Designing a helical minibinder for a bacterial SRPBCC family protein

This site poses a problem of mixed chemistry. It combines greasy leucine, valine, isoleucine and phenylalanine side chains with positively charged arginines and a lysine. A binder has to cover the hydrocarbon without leaving polar groups stranded. The target is a bacterial SRPBCC family protein, and the binder has 73 residues in four helices. Every structure and outcome here is computed, not measured.

Target sequence: MATIHFNQITMSTPEHFVAALTDFGPGHSEVFGNSADSYLKVHDQGVDWADVTEGSRGIWERLDYCWLDPNRIVVRTIDSNVWGGHSGHAYTFTRRPEGMTEIDYVVVREGRNVKGRVLALILGTVGKGFLRRAFENAVRAIEARHDDTSSLRHADGHDGVGQGTTSGLKS

Starting binder: DEDDEEEEALLAFAEALGKDDDALDRFLDAVDEDAESEEIRREIREFFRRMYAYYEANGGKFTVDDFWDFFLD

Predicted structure:
């Protein structure tokens, strides 16, 4: 079992991050997926919860999202081909002076089989840098969305924009 | 460069643990919170050994994408 913590400061608000992380529309996998074969399926959702399946690179999870607390998103792995037990992740947003937001991100990976155990060992040790970069890239993508909402439209062609490595949510 | 550092770390990890079963066993004893059966340890050793063999076959190059291609096989 591996438990991995990241912390980052952002200029965006907790509300903007919650809105982006819980928007399961067409762009979600582009922001949070980690390969060209990333996918998302929404089984059901409400005002502050969602039941989805996400996958990429041959690894899939059924996830229970909950954001009853407006400053916290909890994502639990209900089922997976490699993750079991207490697997999941959580975001906690803390408002700071000058309009800054502190993000605490926690990932728990418990392998249900040999592949999952090996991957958890790697992610908990030498793979932390990969997860940190995926998290930072997701934060930057969300920040860019925030800047776009009111006054500046990105000239974004699907052909011309690399959709880069996205979320560490699926690590 | 951050990508290069992570690839170097992953390569060093594969080399250190894929070439030397005693090193892998010491690593598992140090970091693995669960007691692993000998059968499970053997499977983990084989996984790391195959990973190192993949690295050698690709001319000593092992990118993040190479890792995922290997892992999913």
């Amino acid at each position: 079992m591996a438990t991995i913590h990241f912390n980052q400061i952002t200029m965006s608000t907790p509300e903007h991050f919650v809105a982006a992380l819980t928007d399961f529309g067409p762009g979600h996998s582009e922001v949070f997926g980690n390969s060209a074969d990333s996918y998302l399926k929404v089984h059901d959702q409400g005002v502050d919860w969602a039941d989805v399946t996400e996958g990429s690179r041959g690894i899939w999870e059924r996830l229970d999202y909950c954001w009853l607390d407006p400053n916290r998103i909890v994502v639990r792995t209900i089922d997976s081909n490699v993750w079991g037990g207490h697997s999941g992740h959580a975001y906690t947003f803390t408002r700071r002076p000058e309009g800054m937001t502190e993000i605490d991100y926690v990932v728990v990976r418990e392998g249900r089989n040999v592949k999952g155990r090996v991957l958890a060992l790697i992610l908990g040790t030498v793979g932390k840098g990969f997860l940190r970069r995926a998290f930072e890239n997701a934060v930057r993508a969300i920040e860019a969305r925030h800047d776009d909402t009111s006054s500046l439209r990105h000239a974004d062609g699907h052909d011309g924009v690399g959709q880069g490595t996205t979320s560490g949510l699926k690590s | 460069d951050e990508d290069d550092e992570e690839e170097e770390a992953l390569l060093a990890f594969a080399e250190a643990l894929g070439k030397d079963d005693d090193a892998l066993d010491r690593f598992l004893d140090a970091v693995d919170e669960d007691a692993e059966s000998e059968e499970i340890r053997r499977e983990i050793r084989e996984f790391f050994r195959r990973m190192y063999a993949y690295y050698e076959a690709n001319g000593g190059k092992f990118t993040v994408d190479d890792f995922w291609d290997f892992f999913l096989d």

Each mutant is compared with the working design, the best so far, and its substitutions are dropped unless it takes over that role. Substitutions are always in the binder.

1. Q: What does E33K+E36L do in the loop after helix 2?

A: The mutant ranks lower. E33 only grazed target M1, while E36 formed a salt bridge with target R117. Losing acids near a basic surface may hurt, but the mutant has no reliable pose, and neither substitution can be singled out.

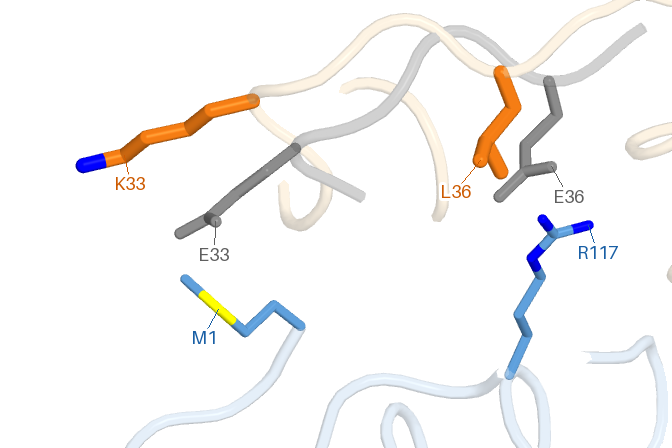
E33K+E36L with target M1 and R117, showing old side chains in gray, new ones in orange and target residues in blue. Only one of the repeated predictions is pictured each time, with dashes for its possible hydrogen bonds; the text goes by what most predictions agree on, which may be fewer bonds.

2. Q: How does L72N fare at the end of helix 4?

A: Predicted affinity rises, and this becomes the working design. Leucine lay against target R57 and G58, whereas asparagine hydrogen-bonds to the R57 backbone. A loop with an available backbone group plausibly suits an amide better than a hydrocarbon.

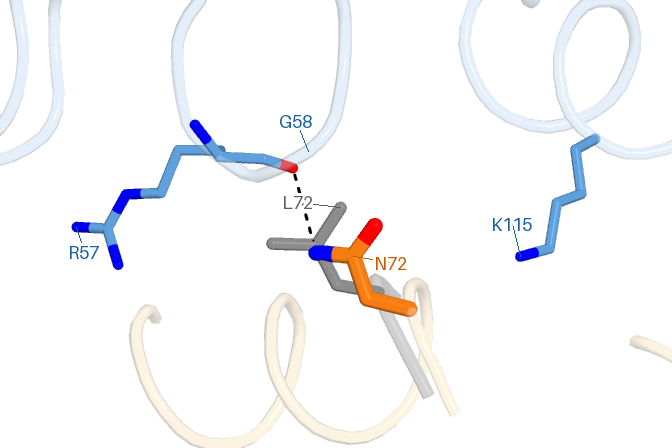
L72N with target R57, G58 and K115.

3. Q: What happens next door, with F71Q?

A: The mutant is expected to be a much weaker binder. The ring packed against target I59, K115 and L119. Glutamine stays on K115 and adds hydrogen bonds to it and to the R57 backbone, but leaves I59 and L119. Binder W68 loses L119 too. The new bonds apparently cannot pay for the lost hydrophobic packing.

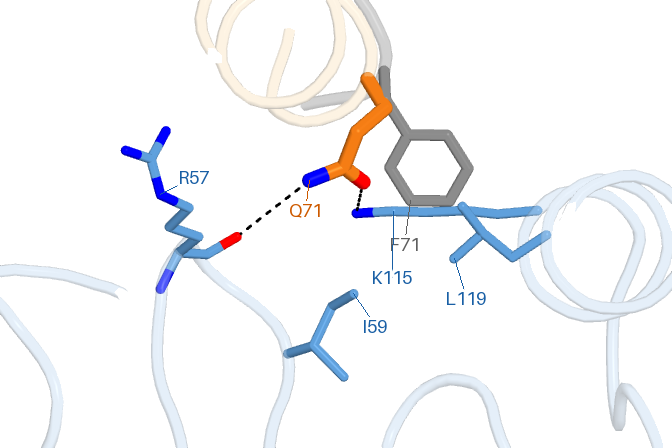
F71Q with target R57, I59, K115 and L119.

4. Q: What comes of shortening an acid in helix 1 with E2D?

A: The ranking holds about level. Aspartate still rests on target R133 and adds a salt bridge to it, but binder D3 loses its own. The arginine seems simply to trade partners.

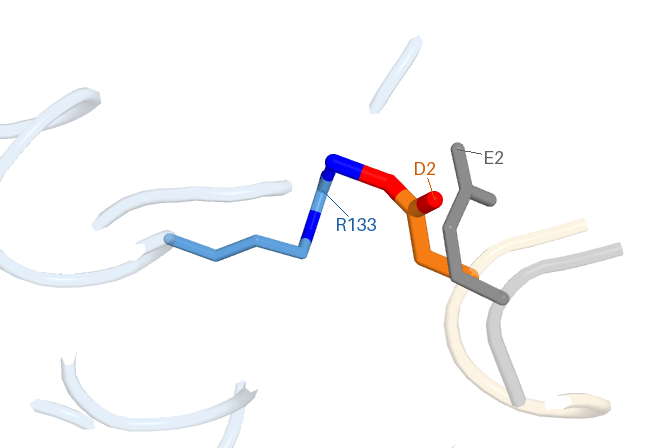
E2D with target R133.

5. Q: How does L10A+F67V, in helices 1 and 4, compare?

A: It scores far below the working design. L10 brushed target I122 and V126, and F67 packed against target L119 and I122. No dependable pose emerges for the mutant. Shrinking both side chains may hollow out the interface or the binder's core, though their shares cannot be separated.

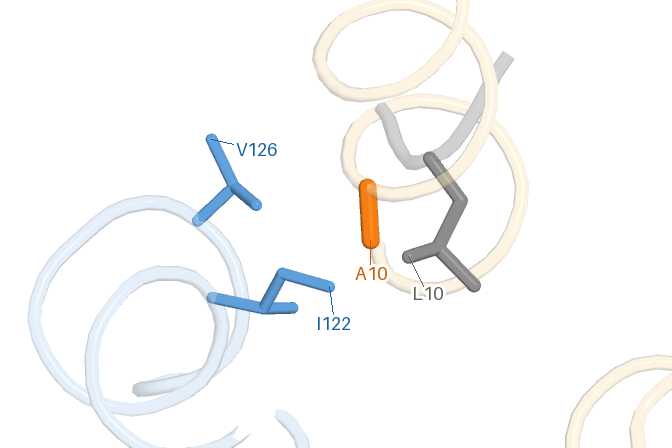
L10A with target I122 and V126.

6. Q: What is the effect of A14M in helix 1?

A: The mutant is more likely to bind, by the model, and is carried forward. Neither residue touches the target steadily here. Elsewhere, binder I40 gains contact with target R117, and binder E6 loses a hydrogen bond to the target F130 backbone. These changes do not clearly explain the gain.

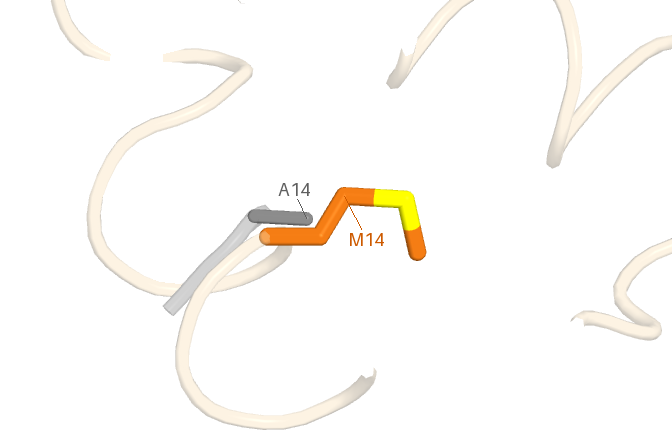
A14M, with no target residue close enough to draw.

7. Q: What does D3L+L10I do in the same helix?

A: Predicted affinity rises, making this the working design. D3 had no steady contact by this stage, whereas leucine packs against target F130, R133 and A134. L10 only skimmed target I122, while isoleucine sits on V126, G127 and F130. Binder E7 also reaches F130. The added hydrophobic coverage seems to outweigh the loss of salt bridges from binder E2 and E36, with credit going to the pair.

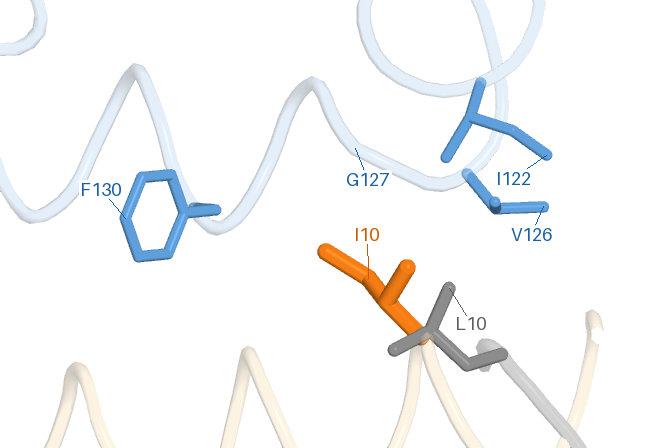
L10I with target I122, V126, G127 and F130.

8. Q: What follows from reversing a loop charge with E36K?

A: The mutant ranks far lower. Neither side chain holds a steady target contact, yet binder E7 and I10 both lose target F130. Local contacts do not account for this. Repulsion from the basic site is possible, and would fit the earlier mutant that removed this acid.

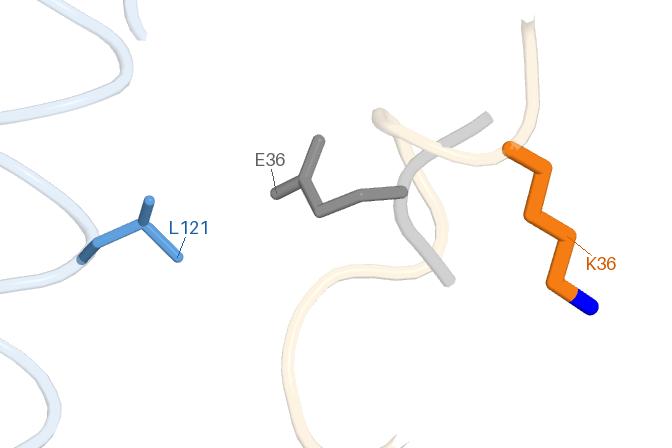
E36K with target L121.

9. Q: What happens when N72L restores the original leucine?

A: Predicted affinity falls sharply. Packing on target R57 and G58 replaces the backbone hydrogen bond, and the binder shifts. Helix 4 gains contacts with target V118, L119 and I122, but binder F71 leaves I59 and V82. With both directions tested, asparagine looks useful for holding this end in place.

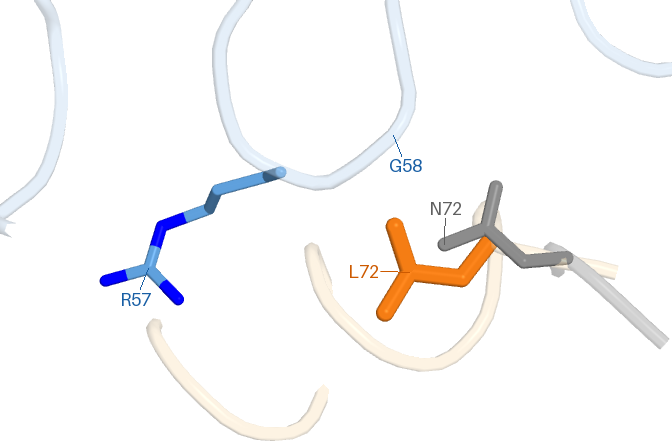
N72L with target R57 and G58.

10. Q: How does L28Q fare in helix 2?

A: It is much less likely to bind, by the model. Leucine made only glancing contact with target L121, glutamine makes no steady contact, and the binder adopts a different pose. So light a contact hardly explains the drop. A hydrophobic residue here may help hold the binder's helices in position.

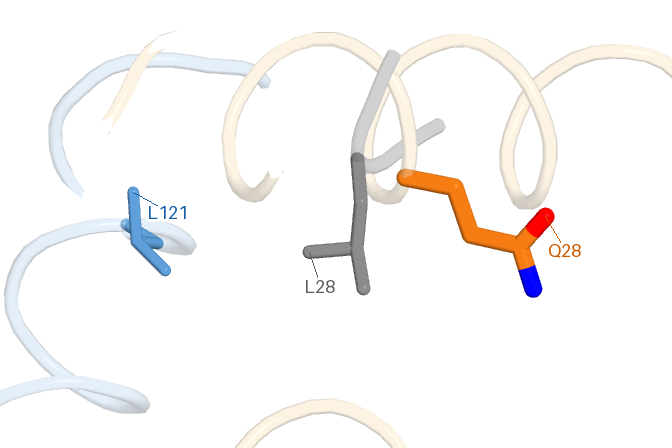
L28Q with target L121.

11. Q: What does adding a hydroxyl with F27Y do?

A: The mutant scores far below the working design. Phenylalanine packed against target I122 and T125. Tyrosine hydrogen-bonds to T125 and swaps I122 for L121. Other contacts rearrange, with binder E7, I10 and F71 losing target F130, G127 and V82, respectively. Accommodating the hydroxyl may disturb the wider fit.

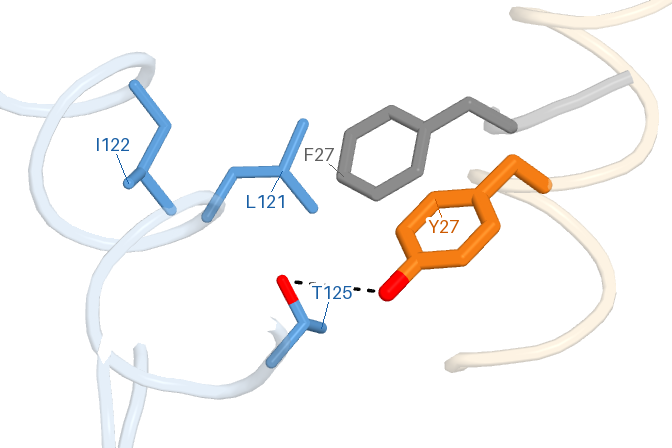
F27Y with target L121, I122 and T125.

12. Q: How does E6I+F13P in helix 1 rank?

A: Far lower. E6 lay against target G129, F130 and R133, forming a salt bridge with the arginine, and isoleucine keeps only F130. Proline gives up the packing of F13 on target I122 and V126, and the pose shifts. Proline also tends to break helices, but either substitution could contribute.

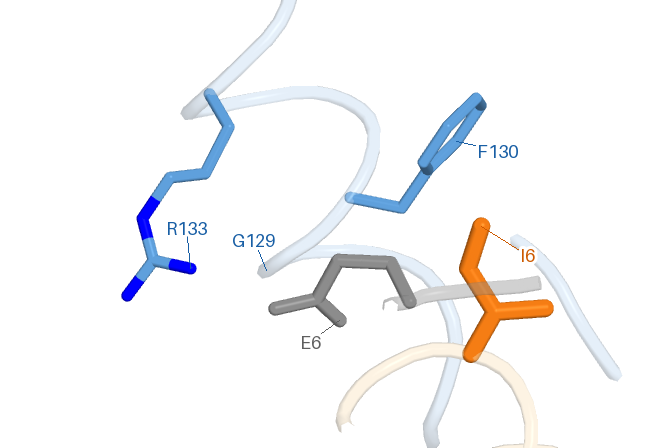
E6I with target G129, F130 and R133.

13. Q: What about E7L+E15I, also in helix 1?

A: The mutant is expected to be a stronger binder and becomes the working design. Leucine keeps the contact E7 had with target F130 but forfeits a salt bridge to target R57. Position 15 has no steady contact either way. Binder L28 gains target L121, while binder I10 and F13 lose F130 and I122, respectively. Leucine may suit the aromatic ring better than an acid does, though neither substitution is tested alone.

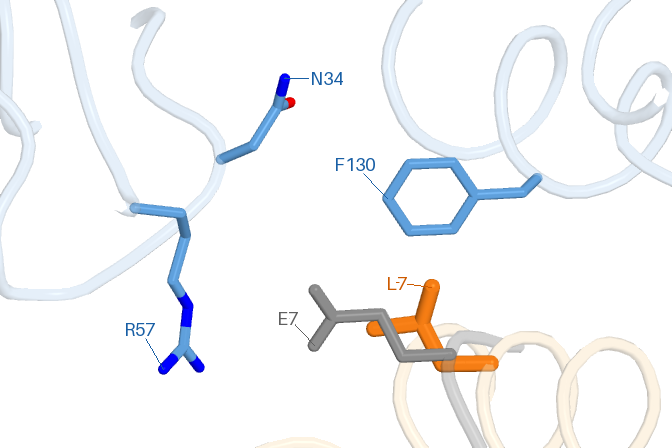
E7L with target N34, R57 and F130.

14. Q: What does a larger side chain do in L28F?

A: Predicted affinity is essentially unchanged. Leucine now packs against target L121, which phenylalanine only brushes, though binder I44 picks up that contact. Given the glutamine result, hydrophobic character may matter more here than exact shape.

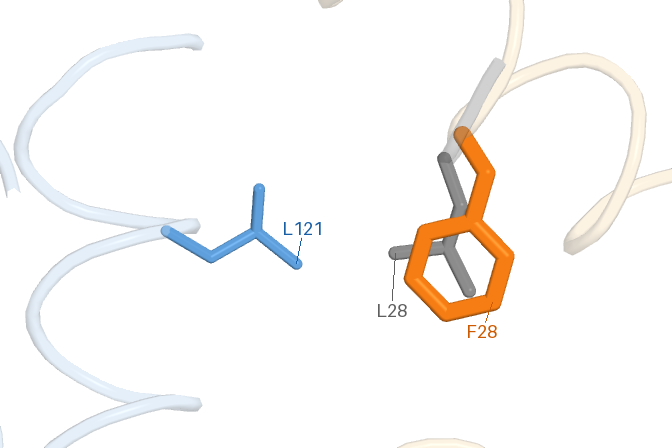
L28F with target L121.

15. Q: How does D32A+W68F, in a loop and helix 4, compare?

A: It scores about the same. D32 had no steady contact, and alanine just reaches target L121, which binder F27 and L28 lose. Phenylalanine keeps the tryptophan's contact with target R57 but not I59. The smaller ring appears tolerable, at least in this pairing.

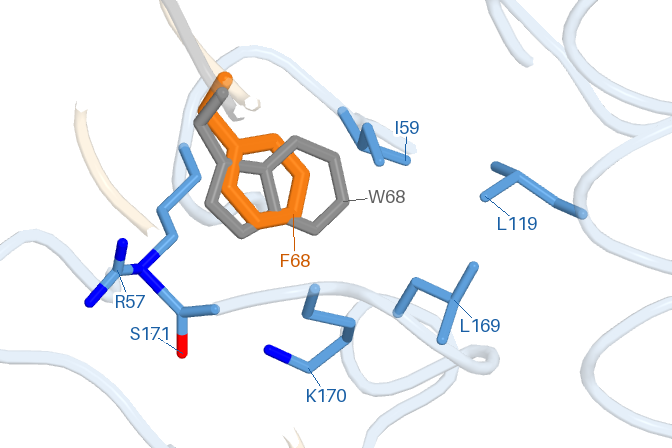
W68F with target R57, I59 and L119, among others.

16. Q: What does D73Q do at the C-terminus?

A: The ranking barely moves. Neither residue engages the target steadily, so this side chain's charge probably matters little.

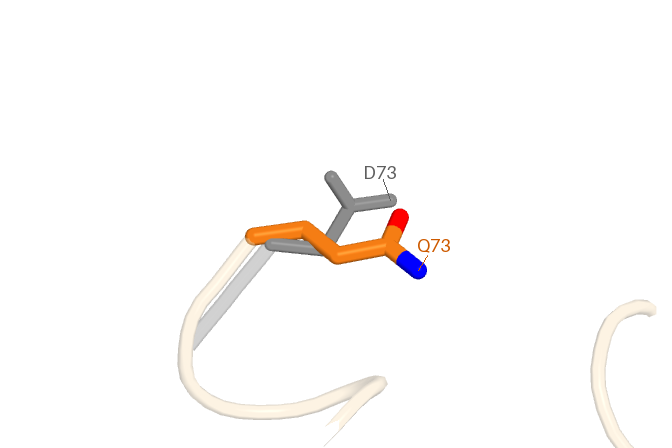
D73Q, with no target residue near enough to draw.

17. Q: What is the result of F13Q+F71Y, in helices 1 and 4?

A: Predicted affinity falls. Glutamine still touches target V126, but offers less hydrophobic surface. Tyrosine keeps target I59, K115 and L119 and adds a hydrogen bond to the K115 backbone, yet loses V82. Binder I44 also leaves target V118. Added polarity at either position could be responsible.

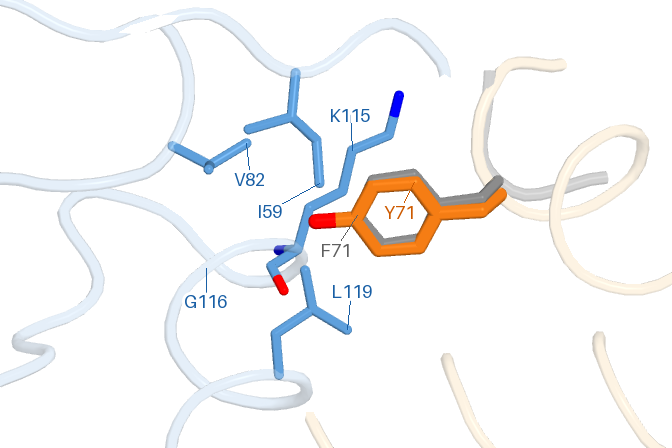
F71Y with target I59, V82, K115, G116 and L119.

18. Q: How does E56L fare in helix 3?

A: It ranks about level with the working design. Neither residue makes steady contact with the target, which fits a position outside the interface.

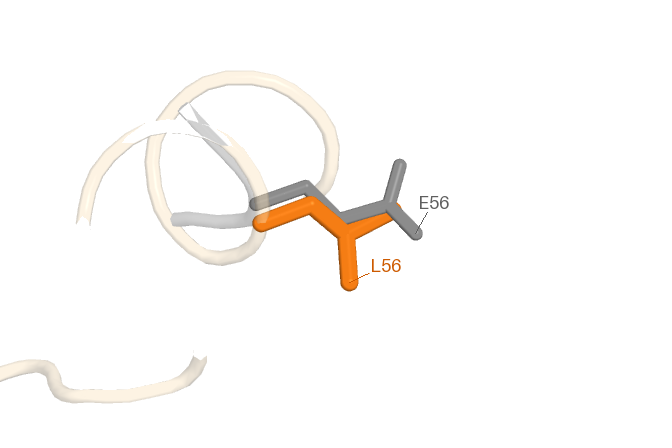
E56L, with no target residue close enough to show.

The best design overall is mutant 13, which carries D3L+E7L+L10I+A14M+E15I+L72N. It ranks far above the start, and its interface is predicted with confidence.

Final binder: DELDEELEAILAFMIALGKDDDALDRFLDAVDEDAESEEIRREIREFFRRMYAYYEANGGKFTVDDFWDFFND

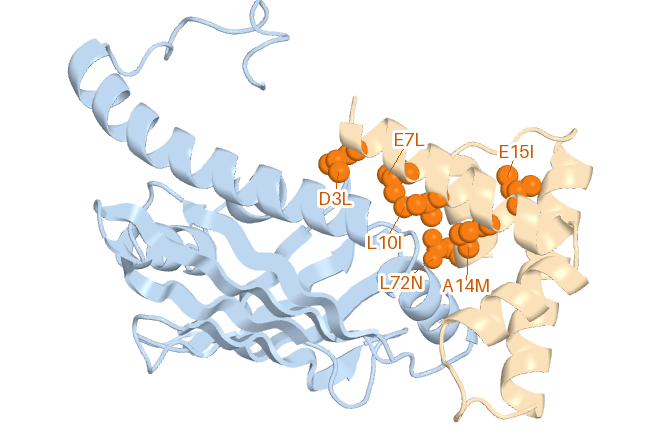
The final complex, with the target in pale blue, the binder in pale orange and side chains that differ from the start as orange spheres.

The predictions favor a broad hydrophobic face with polar partners at its edges. In helix 1, binder L3 and L7 cover target F130, I10 and F13 cover V126, and M14 reaches I122 in the final model. Binder F27, L28 and V31 lie over target L121 and T125, while I44, F47 and F48 gather around V118. Helix 4 supplies aromatic rings, with W68 on target R57 and I59, and F71 on I59, V82, K115 and L119.

At the edges, the modelled interface pairs acids with arginines: binder E2 and E6 with target R133, E43 with R117, and D65 with R57. Position 72 favors asparagine, which bonds to the target R57 backbone.

The predictions argue against glutamine at binder positions 28 and 71, tyrosine at 27, lysine at 36 and leucine at 72. Less directly, they discourage shrinking positions 10 and 67 together, or pairing the loss of E6 with a proline at 13. In these models, a new hydrogen bond helps at the target's loop, but does not make up for disturbed packing on its hydrophobic surface.